Side-chain swaps in a minibinder against GreB

An isoleucine on a loop, with oily binder side chains gathered around it, marked this site on transcription elongation factor GreB from Cytophagales. Nothing was tested at the bench: all structures and effects on binding were a model's predictions.

Target sequence: MSRAFVKEDNAGEPPIIPQRPALPPGATNYITPQGLTQLKEELALLEAERAQTEANHEDEANRTRQLTILNAQLSALTQRLASARVIDPQTQPSDEVRFGATVELQTISGGKKNMKRLLTIVGVDEASIMENKIAFVAPLARAVIGAKVGQTVLLQMGKVAETVKVASVTYKR

Starting minibinder, 76 residues: SSLREILLEFAKRWLKEVPPNGGTPREGAKEMLRAWLENLGMPNPPERLRRRFERIAEEAYREALAEYLEEQRRRQ

Predicted structure:
């Protein structure tokens, strides 16, 4: 009887496992000191959530589903922590764009002249468009890495090109 | 640094290189956004973030498109 009235309630469907940002094969897993702290905090939160889920037997199907997700997330995060190579921004050259730099770009041509943009070059797990944090492996980051203050750089974004000047480079403590 | 403003200026440049070709503004905005996200290293953002970017990109694209079409009429 109950089987005839069961609707699409998603019980038993495979879980959707959130994926970590990709690290290209062969790339060193560079991370800032702040990024390492953030990953360790994420690990503690996921471990606490797993412990709470393991102890909760109110809904065994949901418990199993959530543990599958959490174990996959913990495995991926642990592997990222194990491969992490911390770069201290204080060791970087003060006038050159390297990993960990906060860079101010000023449009010279191919866009709104003199428009300024700020970006910070970080590890793949630290990228955040809303915080202007760009992974060091991203095309935009790769285009500016190695540039010195005052240097112009060509940004190619698909069919669109823009020339920018590196107006400033700073490194956080 | 408004994301809307950044995407508006990008859309103005985009339309000069990739003019409308008979597709919808939504389709054009999605193509533009894909290129922008790829350049930022985030080609496959989480669904909530993707929806937010698509909404902002479409608004920016439509504004840039209106300006583009007006400019084309004045040159003819």
């Amino acid at each position: 009887m109950s089987r005839a009235f069961v609707k699409e309630d998603n019980a038993g469907e495979p879980p959707i496992i959130p994926q970590r940002p990709a690290l290209p094969p062969g790339a060193t897993n560079y991370i800032t000191p702040q990024g390492l702290t953030q990953l360790k905090e994420e690990l503690a939160l996921l471990e606490a959530e797993r412990a709470q889920t393991e102890a909760n037997h109110e809904d065994e199907a949901n418990r199993t589903r959530q543990l599958t997700i959490l174990n996959a997330q913990l495995s991926a995060l642990t592997q990222r922590l194990a491969s992490a190579r911390v770069i201290d921004p204080q060791t970087q050259p003060s006038d050159e764009v390297r990993f960990g730099a906060t860079v101010e770009l000023q449009t010279i041509s191919g866009g709104k002249k003199n428009m300024k943009r700020l970006l910070t070059i970080v590890g793949v797990d630290e990228a955040s468009i809303m915080e202007n944090k760009i992974a060091f492996v991203a095309p935009l980051a790769r285009a500016v890495i190695g540039a010195k203050v005052g240097q112009t750089v060509l940004l190619q974004m698909g069919k669109v090109a823009e020339t920018v000047k590196v107006a400033s480079v700073t490194y956080k403590r | 640094s408004s994301l809307r403003e950044i995407l508006l200026e990008f859309a103005k440049r985009w339309l000069k290189e990739v003019p409308p070709n008979g597709g919808t503004p939504r389709e054009g905005a999605k193509e533009m956004l894909r290129a922008w996200l790829e350049n930022l290293g985030m080609p496959n953002p989480p669904e909530r973030l993707r929806r937010r970017f698509e909404r902002i990109a479409e608004e920016a694209y439509r504004e840039a498109l209106a300006e583009y079409l007006e400019e084309q009429r004045r040159r003819q």

At the outset, the binder's second and third helices met that isoleucine, target Ile129, while its first helix lay across target Lys112, Met115 and Val160. Each mutant was made by swapping binder residues in the template, meaning the best design so far.

The first mutant changed asparagine 39 to phenylalanine in the second helix. Asn39 had rested against target Leu140 and Met157, with a hydrogen bond between its backbone and that of Leu140. If this swap was made, binding was predicted to be better. Phe39 kept those contacts and also reached target Pro139, Leu155 and Gln156, so its ring probably covered this largely nonpolar patch better than a small amide could. The mutant became the template.

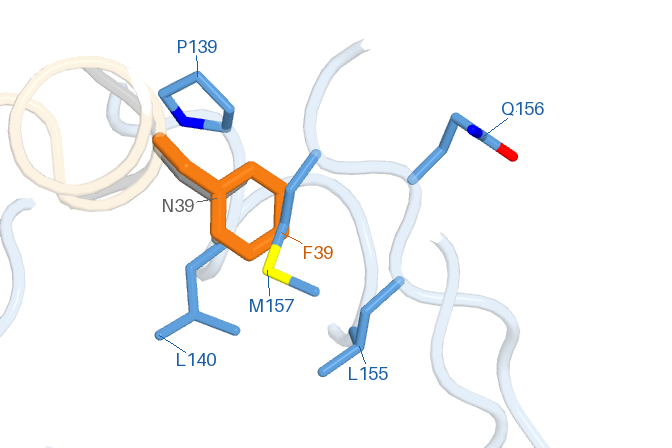
Asparagine 39 to phenylalanine, with the old side chain gray, the new one orange, and target Pro139, Leu140, Leu155, Gln156 and Met157 blue. These views use one predicted model apiece and draw its polar contacts as dashes; some don't hold up in repeat predictions, and the text doesn't count them.

Next came alanine 66 to arginine and glutamine 72 to leucine, at third-helix positions with no lasting target contact. Once these were introduced, the modelled binding became neither tighter nor weaker. The new side chains did not engage the target either, which probably explained the tie.

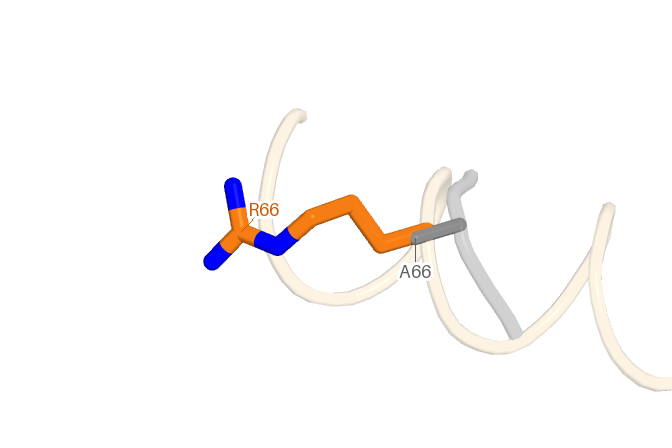
Alanine 66 to arginine, with no target residue near enough to draw.

Glutamate 17 to tryptophan was paired with arginine 52 to methionine. Glu17, in the first helix, had leaned on target Lys159 and Val160, while Arg52, in the third, had grazed target Met130. Our model estimated that the pair greatly diminished binding. Trp17 kept the same neighbors and Met52 settled onto Met130, but binder Glu5 lost its hold on target Lys112 and Met115. This mutant alone could not assign the loss to either swap.

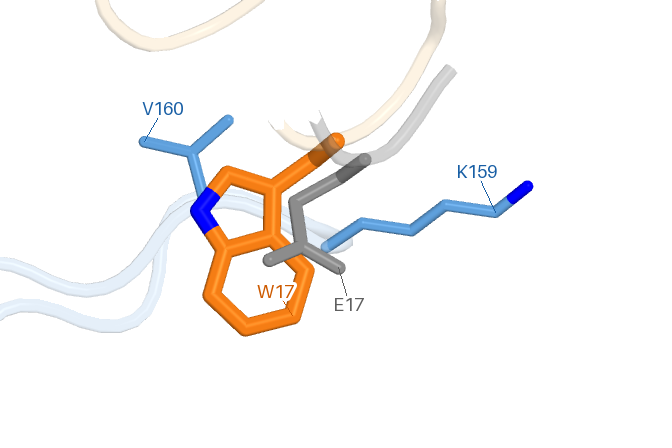
Glutamate 17 to tryptophan, beside target Lys159 and Val160.

Phenylalanine 39 to leucine replaced the ring that lay between target Pro139, Leu140 and the strand from Leu155 to Met157. Given this swap, the mutant was expected to fall far short of the template. Leu39 kept the backbone hydrogen bond but no longer reached target Leu155 or Gln156, suggesting that oiliness without the ring's reach was insufficient.

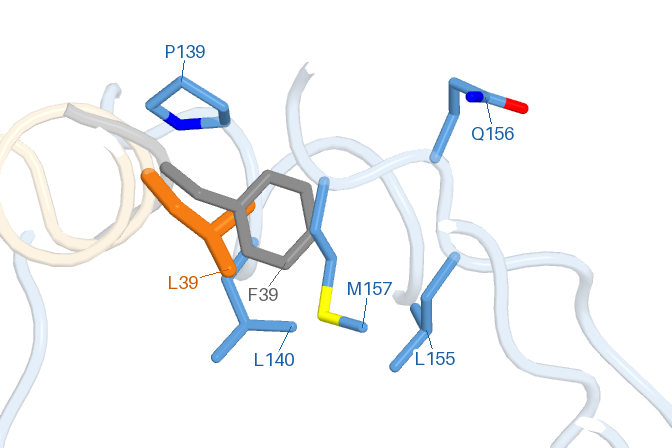
Phenylalanine 39 to leucine, among target Pro139, Leu140, Leu155, Gln156 and Met157.

Glutamate 5 to arginine reversed the charge of a first-helix residue that formed a salt bridge with target Lys112 and touched target Met115. For this mutant, the computed association was on par with the template's. Arg5 found no regular partner, so the bridge was probably worth little, as is common for charge pairs exposed to water.

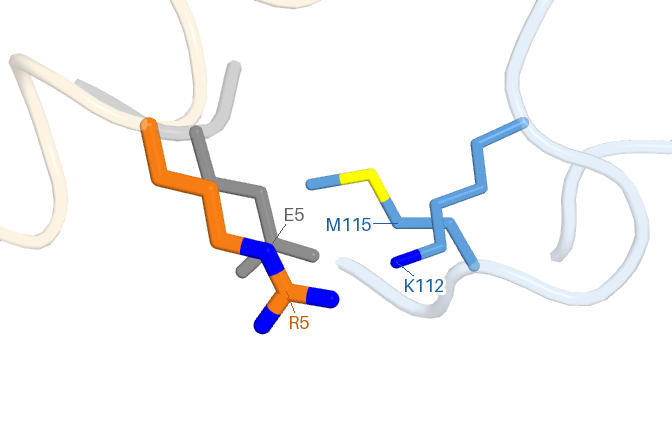
Glutamate 5 to arginine, near target Lys112 and Met115.

Phenylalanine 10 to glutamine came with glutamate 17 to glycine, both in the first helix. Phe10 had covered target Met157 and Val160, and Glu17 had met target Lys159 and Val160. If both swaps were made, predicted binding was comparable. The new residues only brushed the target, but binder Trp14 now reached target Met157 and binder Leu3 reached target Met130, perhaps in compensation.

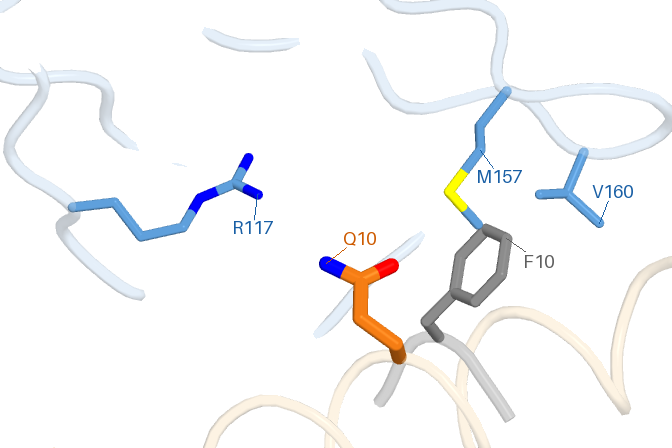
Phenylalanine 10 to glutamine, with target Arg117, Met157 and Val160.

Another mutant combined glutamate 9 to aspartate, phenylalanine 10 to arginine and phenylalanine 53 to tyrosine. On the target, the old residues had touched Lys112 and Met115, Met157 and Val160, and Ile129 and Met130, respectively. Once the swaps were introduced, the design became a weaker binder in the prediction. Asp9 scarcely reached its partners and Tyr53 lost Met130. Arg10 formed a salt bridge with target Glu162 but sat near the positive target Arg117. Repulsion and lost packing may both have contributed.

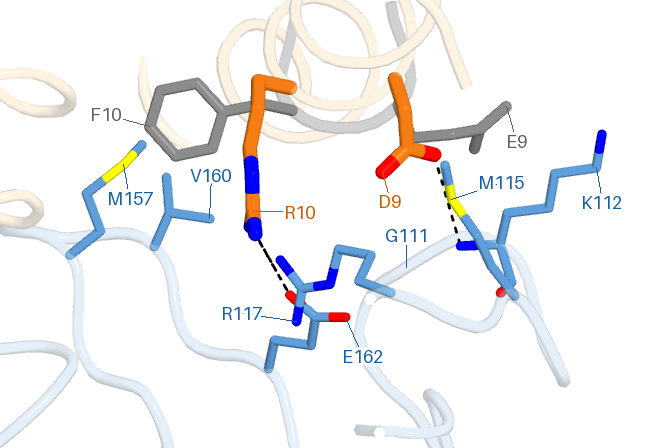
Phenylalanine 10 to arginine and glutamate 9 to aspartate, with target residues including Lys112, Arg117 and Glu162.

Glutamate 5 to isoleucine replaced the partner of target Lys112 and Met115 with a nonpolar residue. Our model estimated that this left binding essentially unchanged. Ile5 only skimmed Met115, again suggesting that the salt bridge was dispensable.

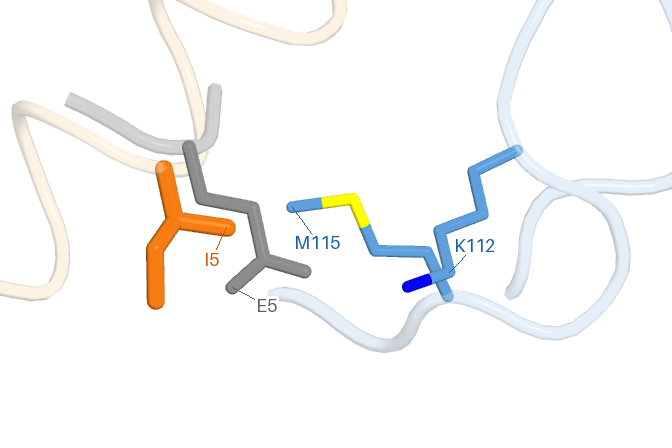
Glutamate 5 to isoleucine, near target Lys112 and Met115.

Three loop swaps came together: serine 1 to valine, glycine 41 to valine and methionine 42 to tryptophan. Ser1 had touched target Met115 and hydrogen-bonded to the backbone of target Lys116. Gly41 had grazed target Ala138 and Pro139, and Met42 had rested on target Ile129. Given these swaps, the mutant was expected to bind less well than the template. Val1 lost the hydrogen bond, Val41 made only faint contacts, and Trp42 lay against target Ala22, Leu23, Pro24 and Val137. The large ring may not have fitted beside Ile129, although its effect was not isolated.

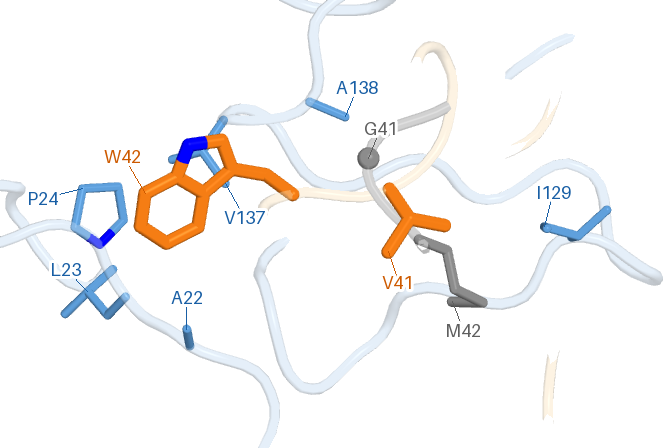
Methionine 42 to tryptophan and glycine 41 to valine, with the old binder overlaid on the new pose near target Ala22, Leu23, Pro24, Ile129 and Val137.

Glutamate 5 to glutamine, phenylalanine 39 to leucine and arginine 52 to methionine followed. The old residues had met the target at Lys112 and Met115, at the patch around Leu140, and lightly at Met130, respectively. For this mutant, the modelled association was strongly disfavored relative to the template's. Gln5 hardly touched its partners, Met52 lay on Met130, and Leu39 missed target Pro139, Leu155 and Gln156. The leucine swap had produced a large loss alone and could account for this one.

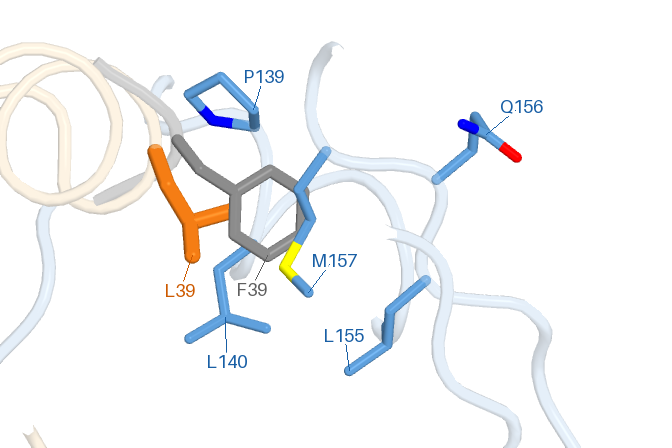
Phenylalanine 39 to leucine, facing target Pro139, Leu140, Leu155, Gln156 and Met157.

Phenylalanine 39 to valine put a short, branched side chain where the ring had spanned from target Pro139 to the strand bearing Leu155. If this swap was made, binding was predicted to be poorer. Val39 held only target Leu140 and Met157, with the backbone bond intact. Lost coverage was again the likely cause, though the contacts did not explain why valine cost less than leucine.

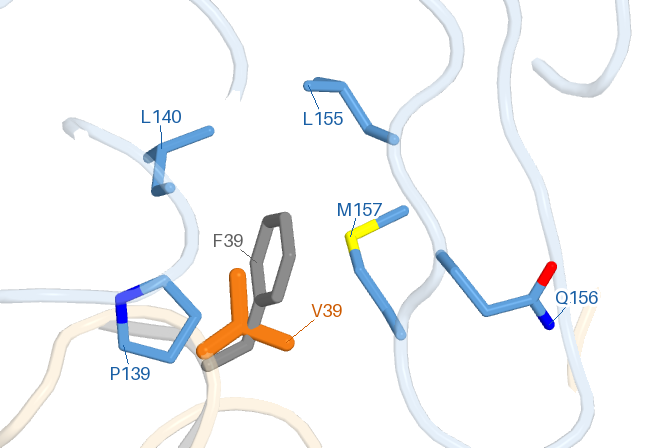
Phenylalanine 39 to valine, among target Pro139, Leu140, Leu155, Gln156 and Met157.

Leucine 37 to phenylalanine, glutamate 38 to leucine and leucine 49 to tyrosine were then combined. In the second helix, Leu37 had grazed target Ile129 and Glu38 target Pro139, while Leu49, in the third, had pressed on target Met130. Once these swaps were introduced, predicted binding became far weaker. Phe37 met Ile129 more fully, and the other two kept their neighbors. Binder Glu5 lost its contacts, but those had seemed dispensable, so the interface offered no clear explanation.

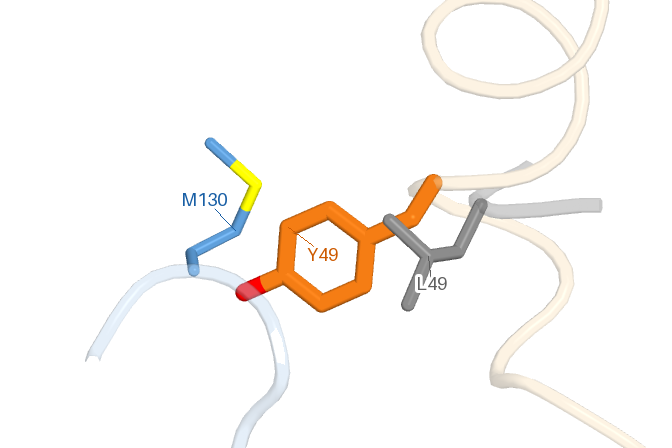
Leucine 49 to tyrosine, beside target Met130.

Leucine 37 to isoleucine altered only the branching of a side chain in light contact with target Ile129. Our model estimated that this sharply diminished binding. Ile37 had no persistent target contact, a small difference for so large a loss. Leucine's shape may have supported the binder's own helix packing, which would also fit the result with phenylalanine there.

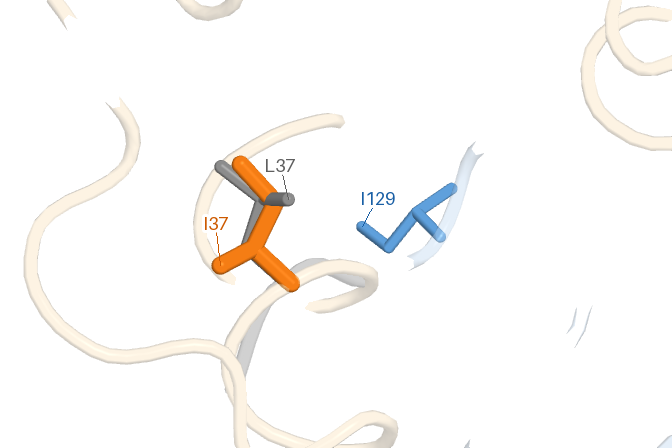
Leucine 37 to isoleucine, near target Ile129.

Isoleucine 6 to arginine accompanied arginine 13 to glutamate in the first helix. Ile6 had leaned on target Arg117. Arg13 had touched target Gly110 and Val160 and hydrogen-bonded to the target backbone at Gly110 and Ala161. Given both swaps, the mutant was expected to surpass the template in binding. Arg6 hydrogen-bonded to target Asn132, Glu13 lay against target Gly110, Gly111 and Val160, and binder Leu3 gained target Met130. A negative charge may have suited the lysine-bearing loops nearby, but neither swap could be credited alone. Both were carried into the new template.

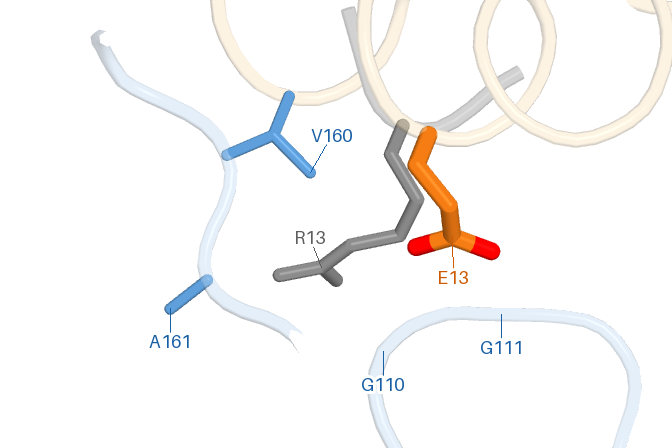
Arginine 13 to glutamate, with target Gly110, Gly111, Val160 and Ala161.

Glutamate 17 to tryptophan was then made alone, replacing a residue that rested on target Lys159. For this mutant, the computed association was heavily disfavored relative to the template's. Trp17 lay on target Val160 instead, while binder Glu13 lost target Gly111 and binder Leu40 lost target Leu140. Since glycine had been tolerated here in a paired swap, bulk seemed a likelier problem than the missing charge.

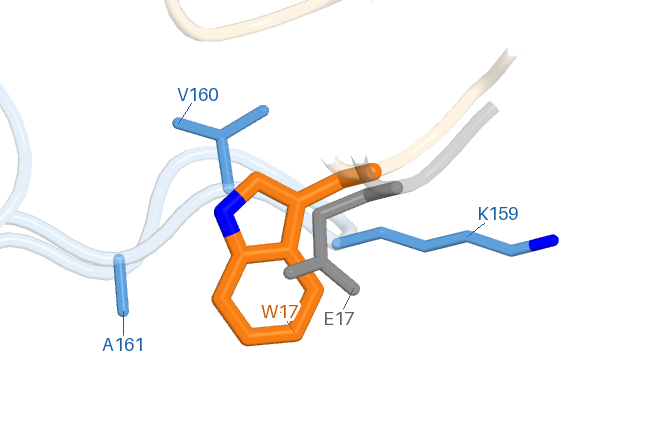
Glutamate 17 to tryptophan, with target Lys159, Val160 and Ala161.

Serine 1 to valine changed a terminal residue that had no stable target contact in this template. If this swap was made, binding was expected to be comparable. Val1 reached target Met115, but a contact from a presumably mobile chain end seemed to add little.

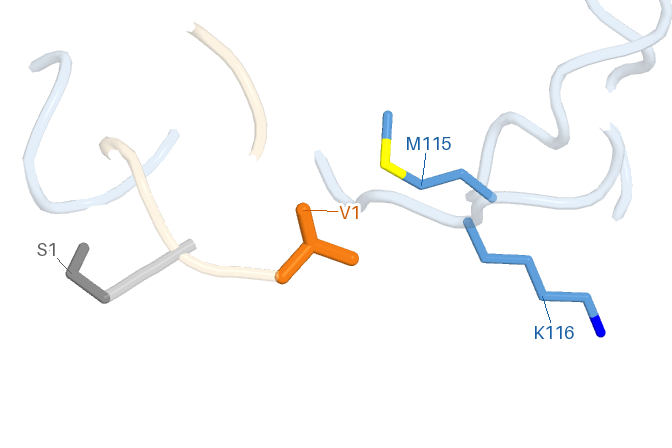
Serine 1 to valine, with the old binder overlaid on the new pose near target Met115 and Lys116.

Leucine 3 to glutamine, arginine 6 to proline and phenylalanine 10 to valine all fell in the first helix. On the target, the old residues had engaged Met130, Asn132, and Met157 with Val160, respectively. Once these swaps were introduced, predicted binding became neither tighter nor weaker. Gln3 made only glancing contacts, Pro6 lost the hydrogen bond, and Val10 kept just Met157. Binder Trp14 and Trp36 also closed onto that methionine, possibly offsetting the losses.

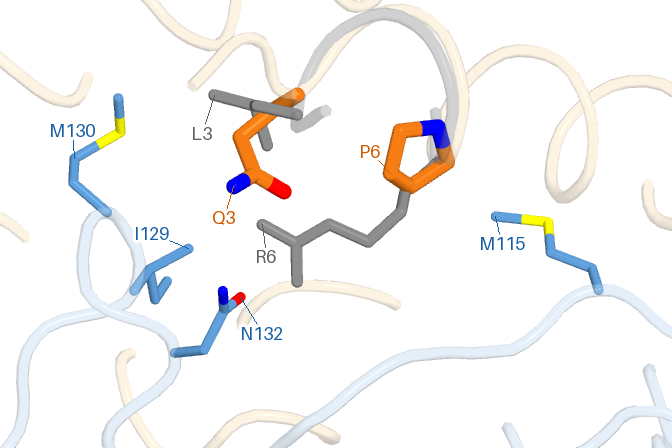
Leucine 3 to glutamine and arginine 6 to proline, with target Met115, Ile129, Met130 and Asn132.

Arginine 6 to isoleucine was joined by alanine 35 to proline and leucine 40 to methionine. Arg6 had bonded to target Asn132. In the second helix, Ala35 had lacked a target partner, and Leu40 had nestled against target Ile129, Ile134 and Leu140. Our model estimated that the combination boosted binding. Ile6 returned to target Arg117, Pro35 brushed target Gly158, and Met40 kept Ile129 and Leu140. The flexible methionine may have fitted more comfortably, but the contacts did not show which swap helped. All were kept.

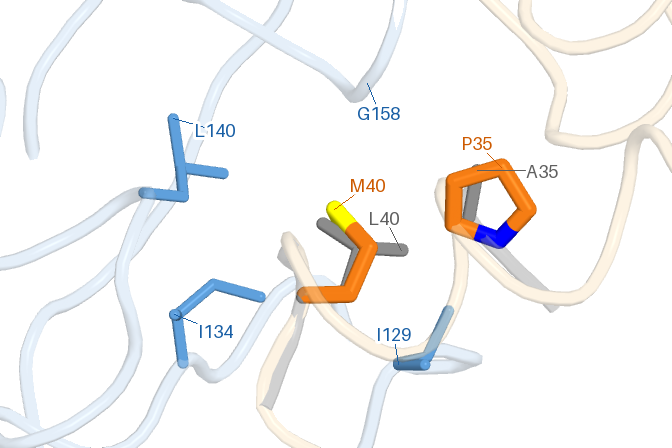
Leucine 40 to methionine and alanine 35 to proline, with target Ile129, Ile134, Leu140 and Gly158.

That mutant was the best overall, with a confidently modelled interface and far better predicted binding than the start. It differed from the starting binder by Glu13, Pro35, Phe39 and Met40.

Final sequence: SSLREILLEFAKEWLKEVPPNGGTPREGAKEMLRPWLEFMGMPNPPERLRRRFERIAEEAYREALAEYLEEQRRRQ

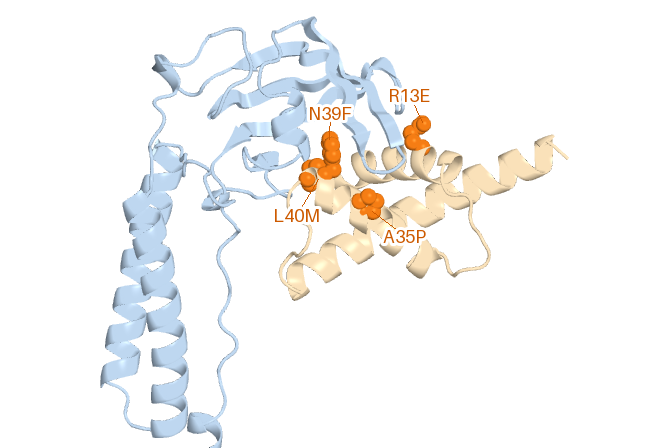
The final complex, with the target pale blue, the binder pale orange, and side chains that differ from the start as orange spheres.

The predictions favored a mainly nonpolar interface built around the binder's second helix. The clearest preference was for phenylalanine at position 39, reaching from target Pro139 and Leu140 across to Leu155, Gln156 and Met157. Beside it, binder Trp36, Met40, Met42 and Phe53 surrounded target Ile129 with aromatic or flexible oily side chains, and leucine was preferred at position 37. Binder Glu13, Pro35 and Met40 were favored only as parts of combined swaps.

Binder positions 1, 5, 66 and 72 tolerated the swaps tried, and position 10 accepted glutamine or valine alongside other changes. The predictions argued against smaller side chains at 39, isoleucine at 37 and tryptophan at 17, and less certainly against tryptophan at 42 or an arginine at 10 close to target Arg117.